Client: Which surface of the target does this minibinder cover?

Consultant: The site is a mostly helical patch, with adjoining loop residues, on a helix-turn-helix protein from Paenibacillus. It mixes small nonpolar side chains with polar and charged ones. All structures and outcomes here are computed, so each verdict rests on prediction rather than an assay.

Client: Here is the target sequence: MSFGEYIRSLRTGKGFSQVEVAEMANVTTPYLSKIEKDRVPPPSEDVLIRLALALSEDTHRMIVRAGKIPSDFQDVILQDEEAFKYLKKKCRAKITANGG

The 94-residue binder starts as: SSYLDKLSEEERKKAYKLLDELTDIFDEFLDLVDEENKTEEDKEIEALFEELMAYFSPPEIKAKNFEEAFNEFKDRMQEVVDKYEKLKKRKEQQ

Here is the predicted structure of the unmutated complex.
Amino acid sequence: MSFGEYIRSLRTGKGFSQVEVAEMANVTTPYLSKIEKDRVPPPSEDVLIRLALALSEDTHRMIVRAGKIPSDFQDVILQDEEAFKYLKKKCRAKITANGG
Amino acid sequence: SSYLDKLSEEERKKAYKLLDELTDIFDEFLDLVDEENKTEEDKEIEALFEELMAYFSPPEIKAKNFEEAFNEFKDRMQEVVDKYEKLKKRKEQQ
């Protein structure tokens, strides 16, 4: 599922028109239409937060689904050595060749 | 805030209905055009859709009242739809 398909699915699942969501998220309607059709890259984190709130979706989930890392996750990684190490451990485990 | 925030409930409902109709036609237009190979005509018509879809975005519109703003929107919408319909017929003849 593309990011645009994900946004459209959330919107239609709520029964909202594109005009209603665009107004709630303070974006233009043509911009939202282009997002849903994958005609533009996923928007900035600020716009993603507003879209997530308009669509009752978790802000971190929407930012990650857009292929981005939330700014507060970045801050935690920079300030918390255990969080950084934990992420590295998980990433190394994922890179390991399939043992199966 | 947008111009829509200053409208009565009835006026806002009329504007939303027309804007929803416009966005449905815009979705059809986007499916019709080849995003990887947009012609100059495709780009021109797309820009007209986008301009019109933003018509009510400023907090104030130059029209004297809602009736004039609504009629201006309808006139501009008819012009864009006419251009879209001509484009659609040409692409169907390919």

What does Y16R do in the binder's first helix?

Consultant: Predicted binding is weaker than for the starting design, which is our baseline, meaning the best design so far. Arginine replaces an aromatic ring with a flexible, positive side chain, but neither design is placed reliably on the target, so contacts cannot explain the result.

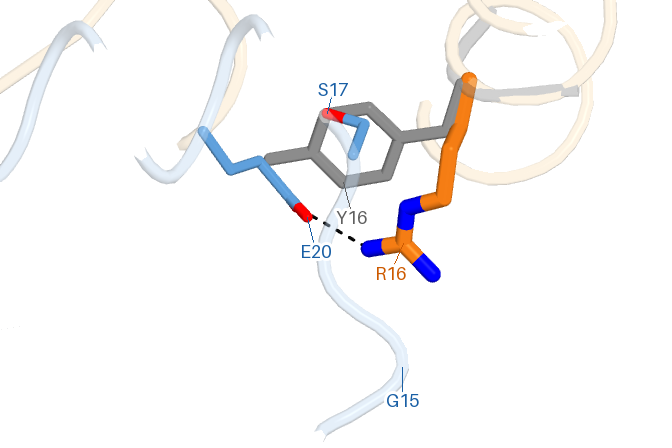
Y16R is shown with the old binder laid onto the new pose, the old side chain gray, the new one orange, and target Gly15, Ser17 and Glu20 blue. Each close-up shows one of several predicted models, with close polar atoms joined by dashes; the text goes by what most predictions agree on, which may be fewer bonds.

Client: What about L19F in the first helix with E50K in the second?

Consultant: The pair underperforms in silico. One mutation enlarges a hydrophobic side chain and the other reverses a charge. The poses are uncertain, and neither change can be singled out.

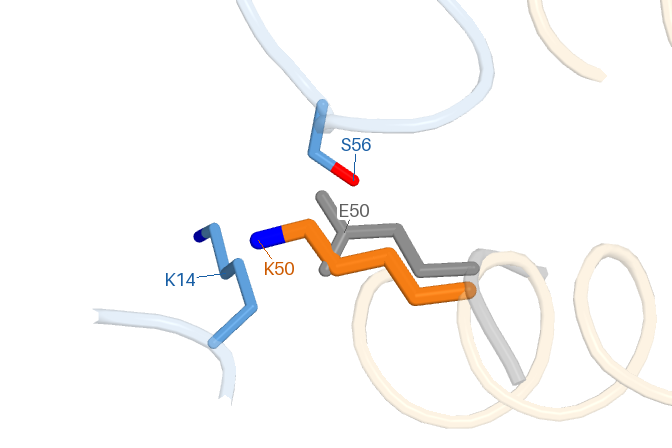
E50K appears with target Lys14 and Ser56, the old binder overlaid on the new pose.

Client: And E35Y, in the loop after the binder's first helix?

Consultant: It is predicted to destabilize the complex. A bulky ring takes the place of an acid, though without a trustworthy pose the cause stays open.

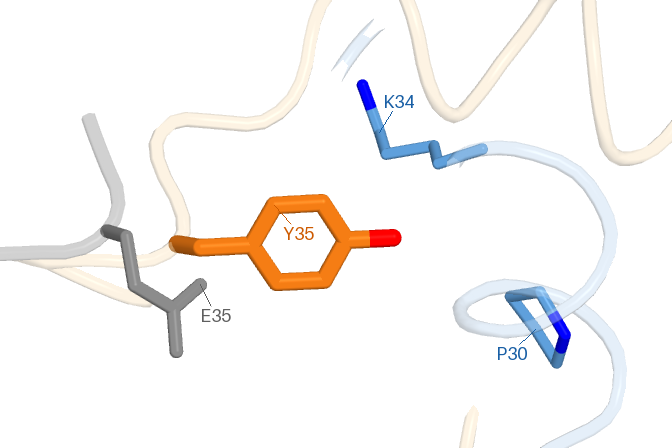
E35Y appears with target Pro30 and Lys34, the old binder overlaid on the new pose.

Client: How does F26I fare in the first helix?

Consultant: Predicted binding is weaker. Isoleucine keeps the position hydrophobic but trades a flat ring for a shorter, branched shape. Where either meets the target is unresolved in these designs.

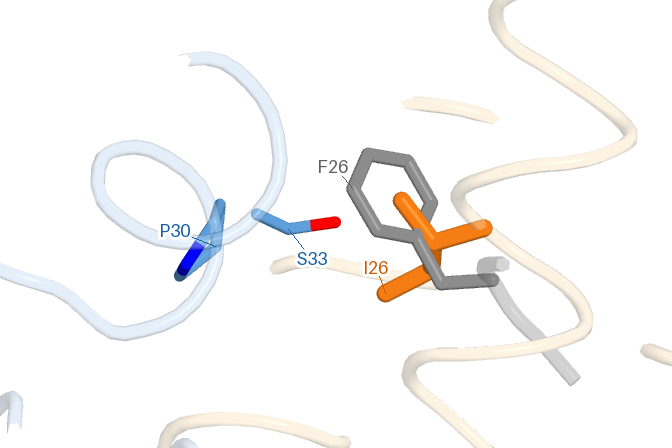
F26I is shown beside target Pro30 and Ser33.

Client: Suppose E35D in the loop comes with E46H in the second helix?

Consultant: That design underperforms the baseline in silico. It shortens one acidic side chain and replaces another with mostly neutral histidine. No dependable pose shows which matters.

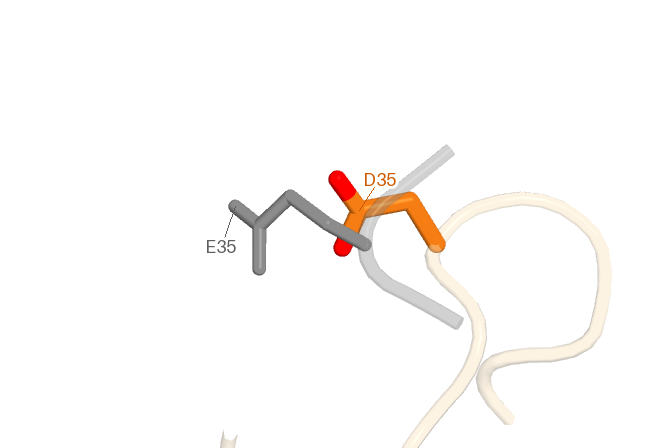
E35D is shown with the old binder overlaid on the new pose and no target residue near enough to draw.

Client: What does M53L do in the second helix?

Consultant: Predicted binding is essentially unchanged, and the baseline keeps Met53. Leucine is similar in size and hydrophobicity, which may explain the tolerance, although the binder's placement remains uncertain.

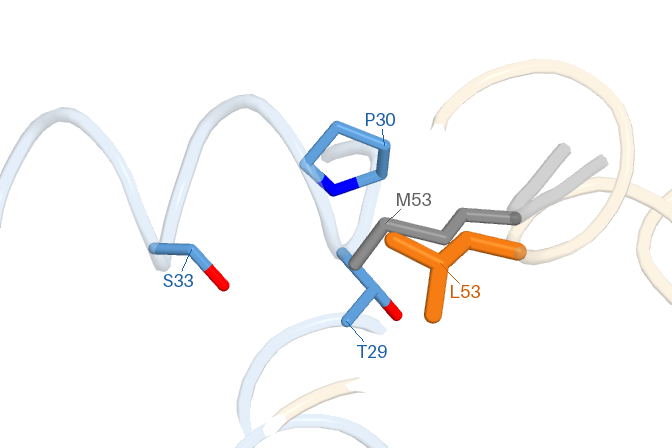
M53L is shown with target Thr29, Pro30 and Ser33.

Client: And L30E, late in the first helix?

Consultant: This mutation is predicted to destabilize the complex. A carboxylate generally costs more to bury than leucine, but neither pose is firm enough to confirm that explanation.

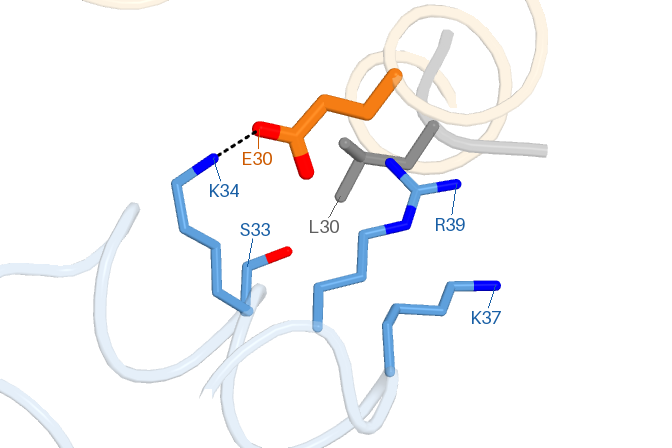
L30E is shown with target Ser33, Lys34, Lys37 and Arg39.

Client: What about D20N, in the same helix?

Consultant: Predicted binding is stronger, and this design becomes the baseline. The binder now has a credible pose, in which its Asn20 hydrogen-bonds to target Ser17, a loop residue. Asparagine keeps aspartate's size while dropping the charge and adding a hydrogen-bond donor, which may suit this spot better. The old aspartate's contacts are unknown.

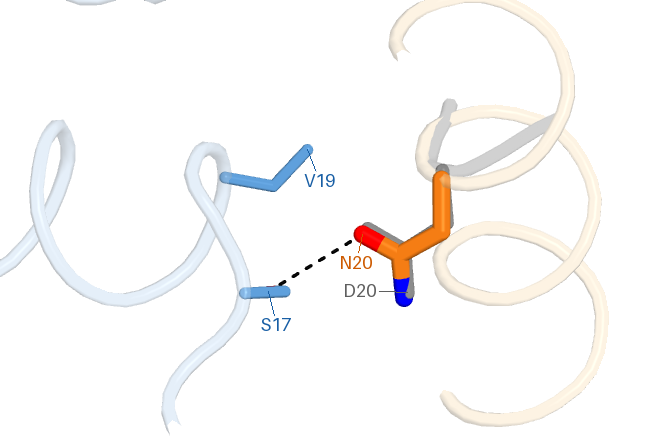
D20N is shown beside target Ser17 and Val19.

Client: With Asn20 carried forward, what does the same exchange do as D27N?

Consultant: It is predicted to destabilize the complex greatly. In the baseline, binder Asp27 extends from the first helix to form salt bridges with target Arg8 and Lys37, and it rests against that lysine. With asparagine, no reliable pose remains. In this sequence, the lost charge attraction apparently goes uncompensated.

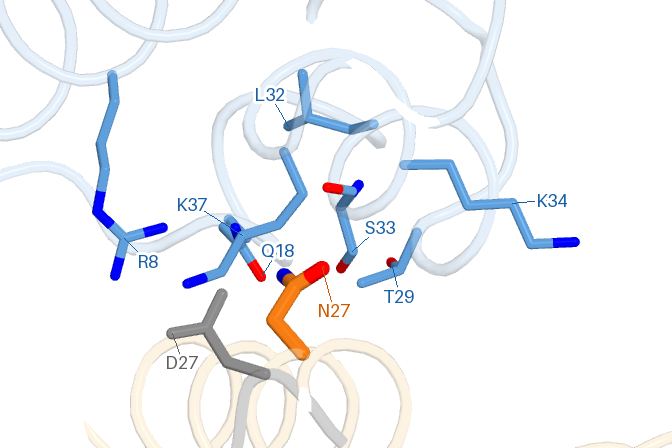
D27N is overlaid on the earlier pose, among target residues including Arg8, Gln18, Ser33 and Lys37.

Client: How about F26Y together with E50D?

Consultant: The combination underperforms in silico. Binder Tyr26 lies against target Pro30 and Ser33, as Phe26 does. Binder Glu50 contacts target Pro30 and forms a salt bridge with Lys34, whereas the shorter Asp50 loses that bridge and only grazes the proline. The backbone of binder Val33 gains a hydrogen bond to target Arg39. The acid's reduced reach is a plausible cost, but this design does not separate the mutations.

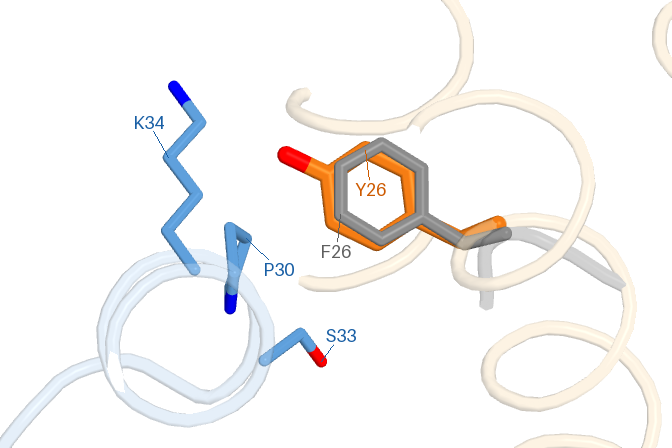
F26Y is shown with target Pro30, Ser33 and Lys34.

Client: What happens with E35Q in the loop?

Consultant: Predicted binding is much weaker. Binder Glu35 leans against target Arg39 in the baseline, while the glutamine design cannot be placed with confidence. Losing a negative charge near arginine might contribute, though the baseline shows no salt bridge there.

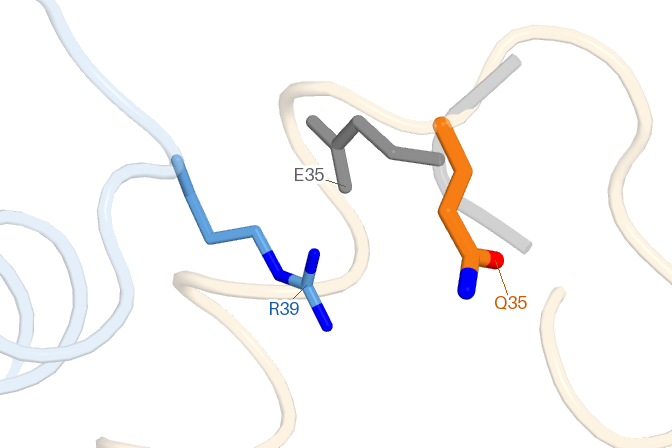
E35Q is overlaid on the earlier pose beside target Arg39.

Client: And E35P?

Consultant: It outperforms the baseline by a wide margin in silico and is carried forward with D20N. Binder Pro35 rests against target Arg39 just as glutamate does, so contacts alone do not explain the gain, and a negative charge is evidently unnecessary here. Proline restricts the backbone and may hold the loop in a favorable shape, in a way that tyrosine, aspartate and glutamine would not.

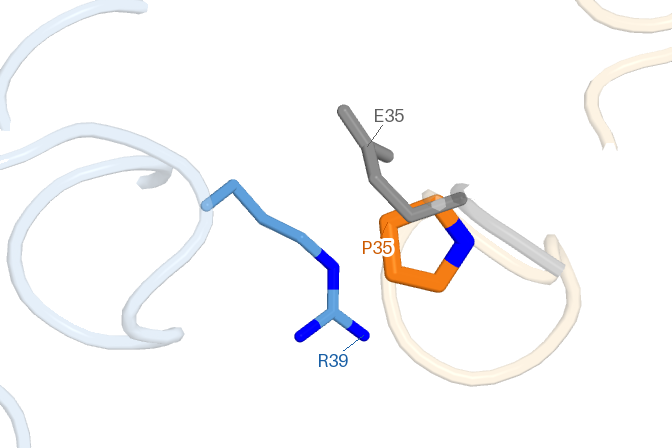
E35P is shown beside target Arg39.

Client: What does D27N do with Pro35 in place?

Consultant: Predicted binding is far weaker. Binder Asn27 stays against target Lys37 and hydrogen-bonds to Gln18, but the salt bridges to target Arg8 and Lys37 disappear. The binder also shifts, so its Leu30 loses its packing with target Lys34, and its Asp31 with target Lys37. The new hydrogen bond seems insufficient to offset all that.

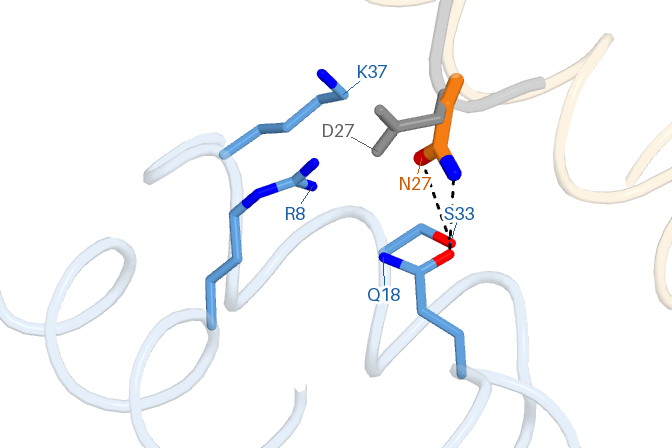
D27N is shown with target Arg8, Gln18, Ser33 and Lys37.

Client: What about D27K combined with M53L?

Consultant: Together they are predicted to destabilize the complex severely. The baseline has the salt bridges of binder Asp27, and its Met53 sits against target Thr29 and Pro30, while the new design has no dependable placement. Lysine would bring positive charge toward target Arg8 and Lys37, making repulsion a likely cause. M53L alone is about neutral, although that comparison uses the starting sequence.

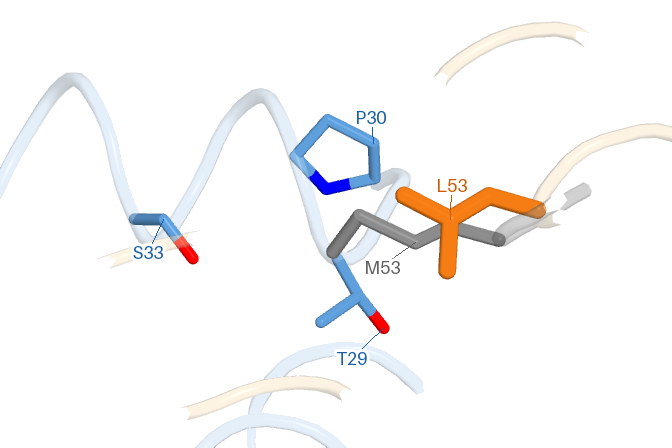
M53L is overlaid on the earlier pose with target Thr29, Pro30 and Ser33.

Client: And Y16R with D27V?

Consultant: This design underperforms badly in silico. In the baseline, binder Tyr16 covers target Val19 and hydrogen-bonds to Glu23. After both mutations, the pose is too uncertain to read. Valine can form neither salt bridges nor side-chain hydrogen bonds at binder position 27, and Y16R is unfavorable alone in the starting design, so both may contribute.

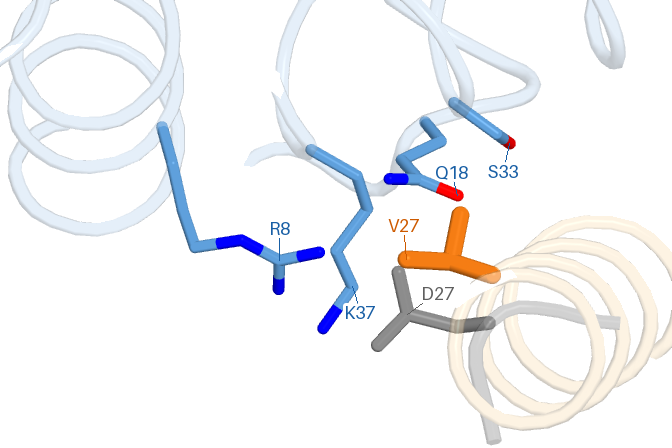
D27V is overlaid on the earlier pose with target Arg8, Gln18, Ser33 and Lys37.

Client: How does L30V compare?

Consultant: Predicted binding is much weaker. Binder Leu30 nestles against target Ser33, Lys34 and Lys37, and its backbone hydrogen-bonds to Arg39. Valine keeps that backbone bond but contacts target Lys37 and Arg39, leaving Ser33 and Lys34. Nearby, binder Asp27 trades its salt bridge with target Lys37 for a hydrogen bond to Ser33, and binder Asp31 gains a salt bridge with target Arg39. Valine probably lacks the reach to fill leucine's space, and its branching is less favorable in a helix.

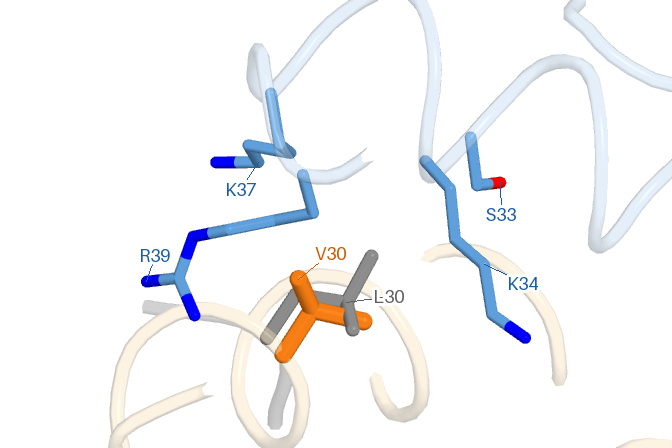
L30V is shown with target Ser33, Lys34, Lys37 and Arg39.

Client: What happens when F26Y and D27N come together?

Consultant: The pair is predicted to stabilize the complex greatly, giving a new baseline. Binder Tyr26 keeps the ring contact with target Pro30 and Ser33. Binder Asn27 gives up aspartate's salt bridges but remains against target Lys37 and hydrogen-bonds to both Gln18 and Ser33.

D27N alone is strongly unfavorable on the same background, so adding Tyr26 reverses the outcome. Tyrosine may help seat the helix so that the amide reaches target Ser33, though its own unchanged contacts do not show how. No design tests F26Y alone, so the gain belongs to the combination.

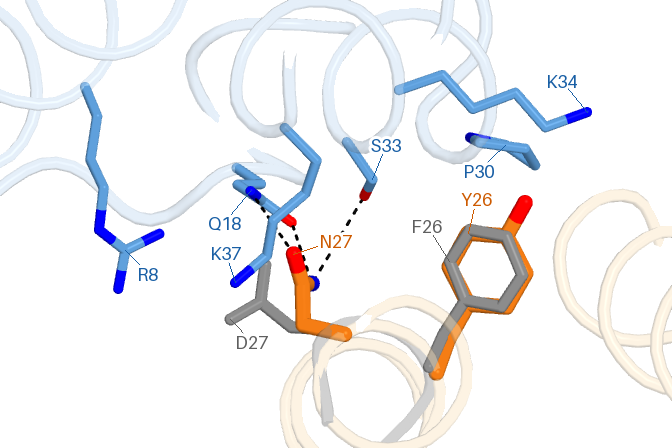
F26Y and D27N are shown with target Arg8, Gln18, Pro30, Ser33, Lys34 and Lys37.

Client: Which design is best overall?

Consultant: The one carrying D20N, F26Y, D27N and E35P. It far outperforms the starting design in silico and has a confidently predicted interface. Its sequence is: SSYLDKLSEEERKKAYKLLNELTDIYNEFLDLVDPENKTEEDKEIEALFEELMAYFSPPEIKAKNFEEAFNEFKDRMQEVVDKYEKLKKRKEQQ

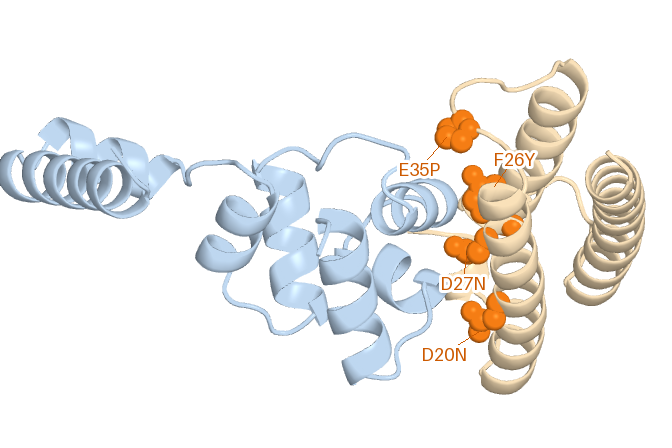
The whole final complex is shown with the target pale blue, the binder pale orange, and the side chains from D20N, F26Y, D27N and E35P as orange spheres.

Client: So what does this target want from a binder?

Consultant: The predictions favor a first helix that combines nonpolar packing with well-placed polar groups. Binder Tyr16 and Leu19 cover target Val19, with the tyrosine also bonding to Glu23, and binder Thr23 meets target Gln18 and Thr29. A neutral amide is favored at binder position 20, facing target Ser17. So are tyrosine and asparagine together at binder positions 26 and 27, leucine at 30, and proline at 35 against target Arg39.

Acidic side chains complement the target's lysines in the model: binder Asp31 pairs with Lys37, and binder Glu46 and Glu50, from the second helix, pair with Lys34. Binder Met53 adds hydrophobic contact with target Thr29 and Pro30.

The predictions argue against arginine at binder position 16, isoleucine at 26, valine or glutamate at 30, and tyrosine or glutamine at 35. Shortening or reversing the acid at 50, or placing lysine or valine at 27, also looks unfavorable, although that evidence comes only from paired mutations. At binder position 27, they favor keeping aspartate unless asparagine comes with Tyr26.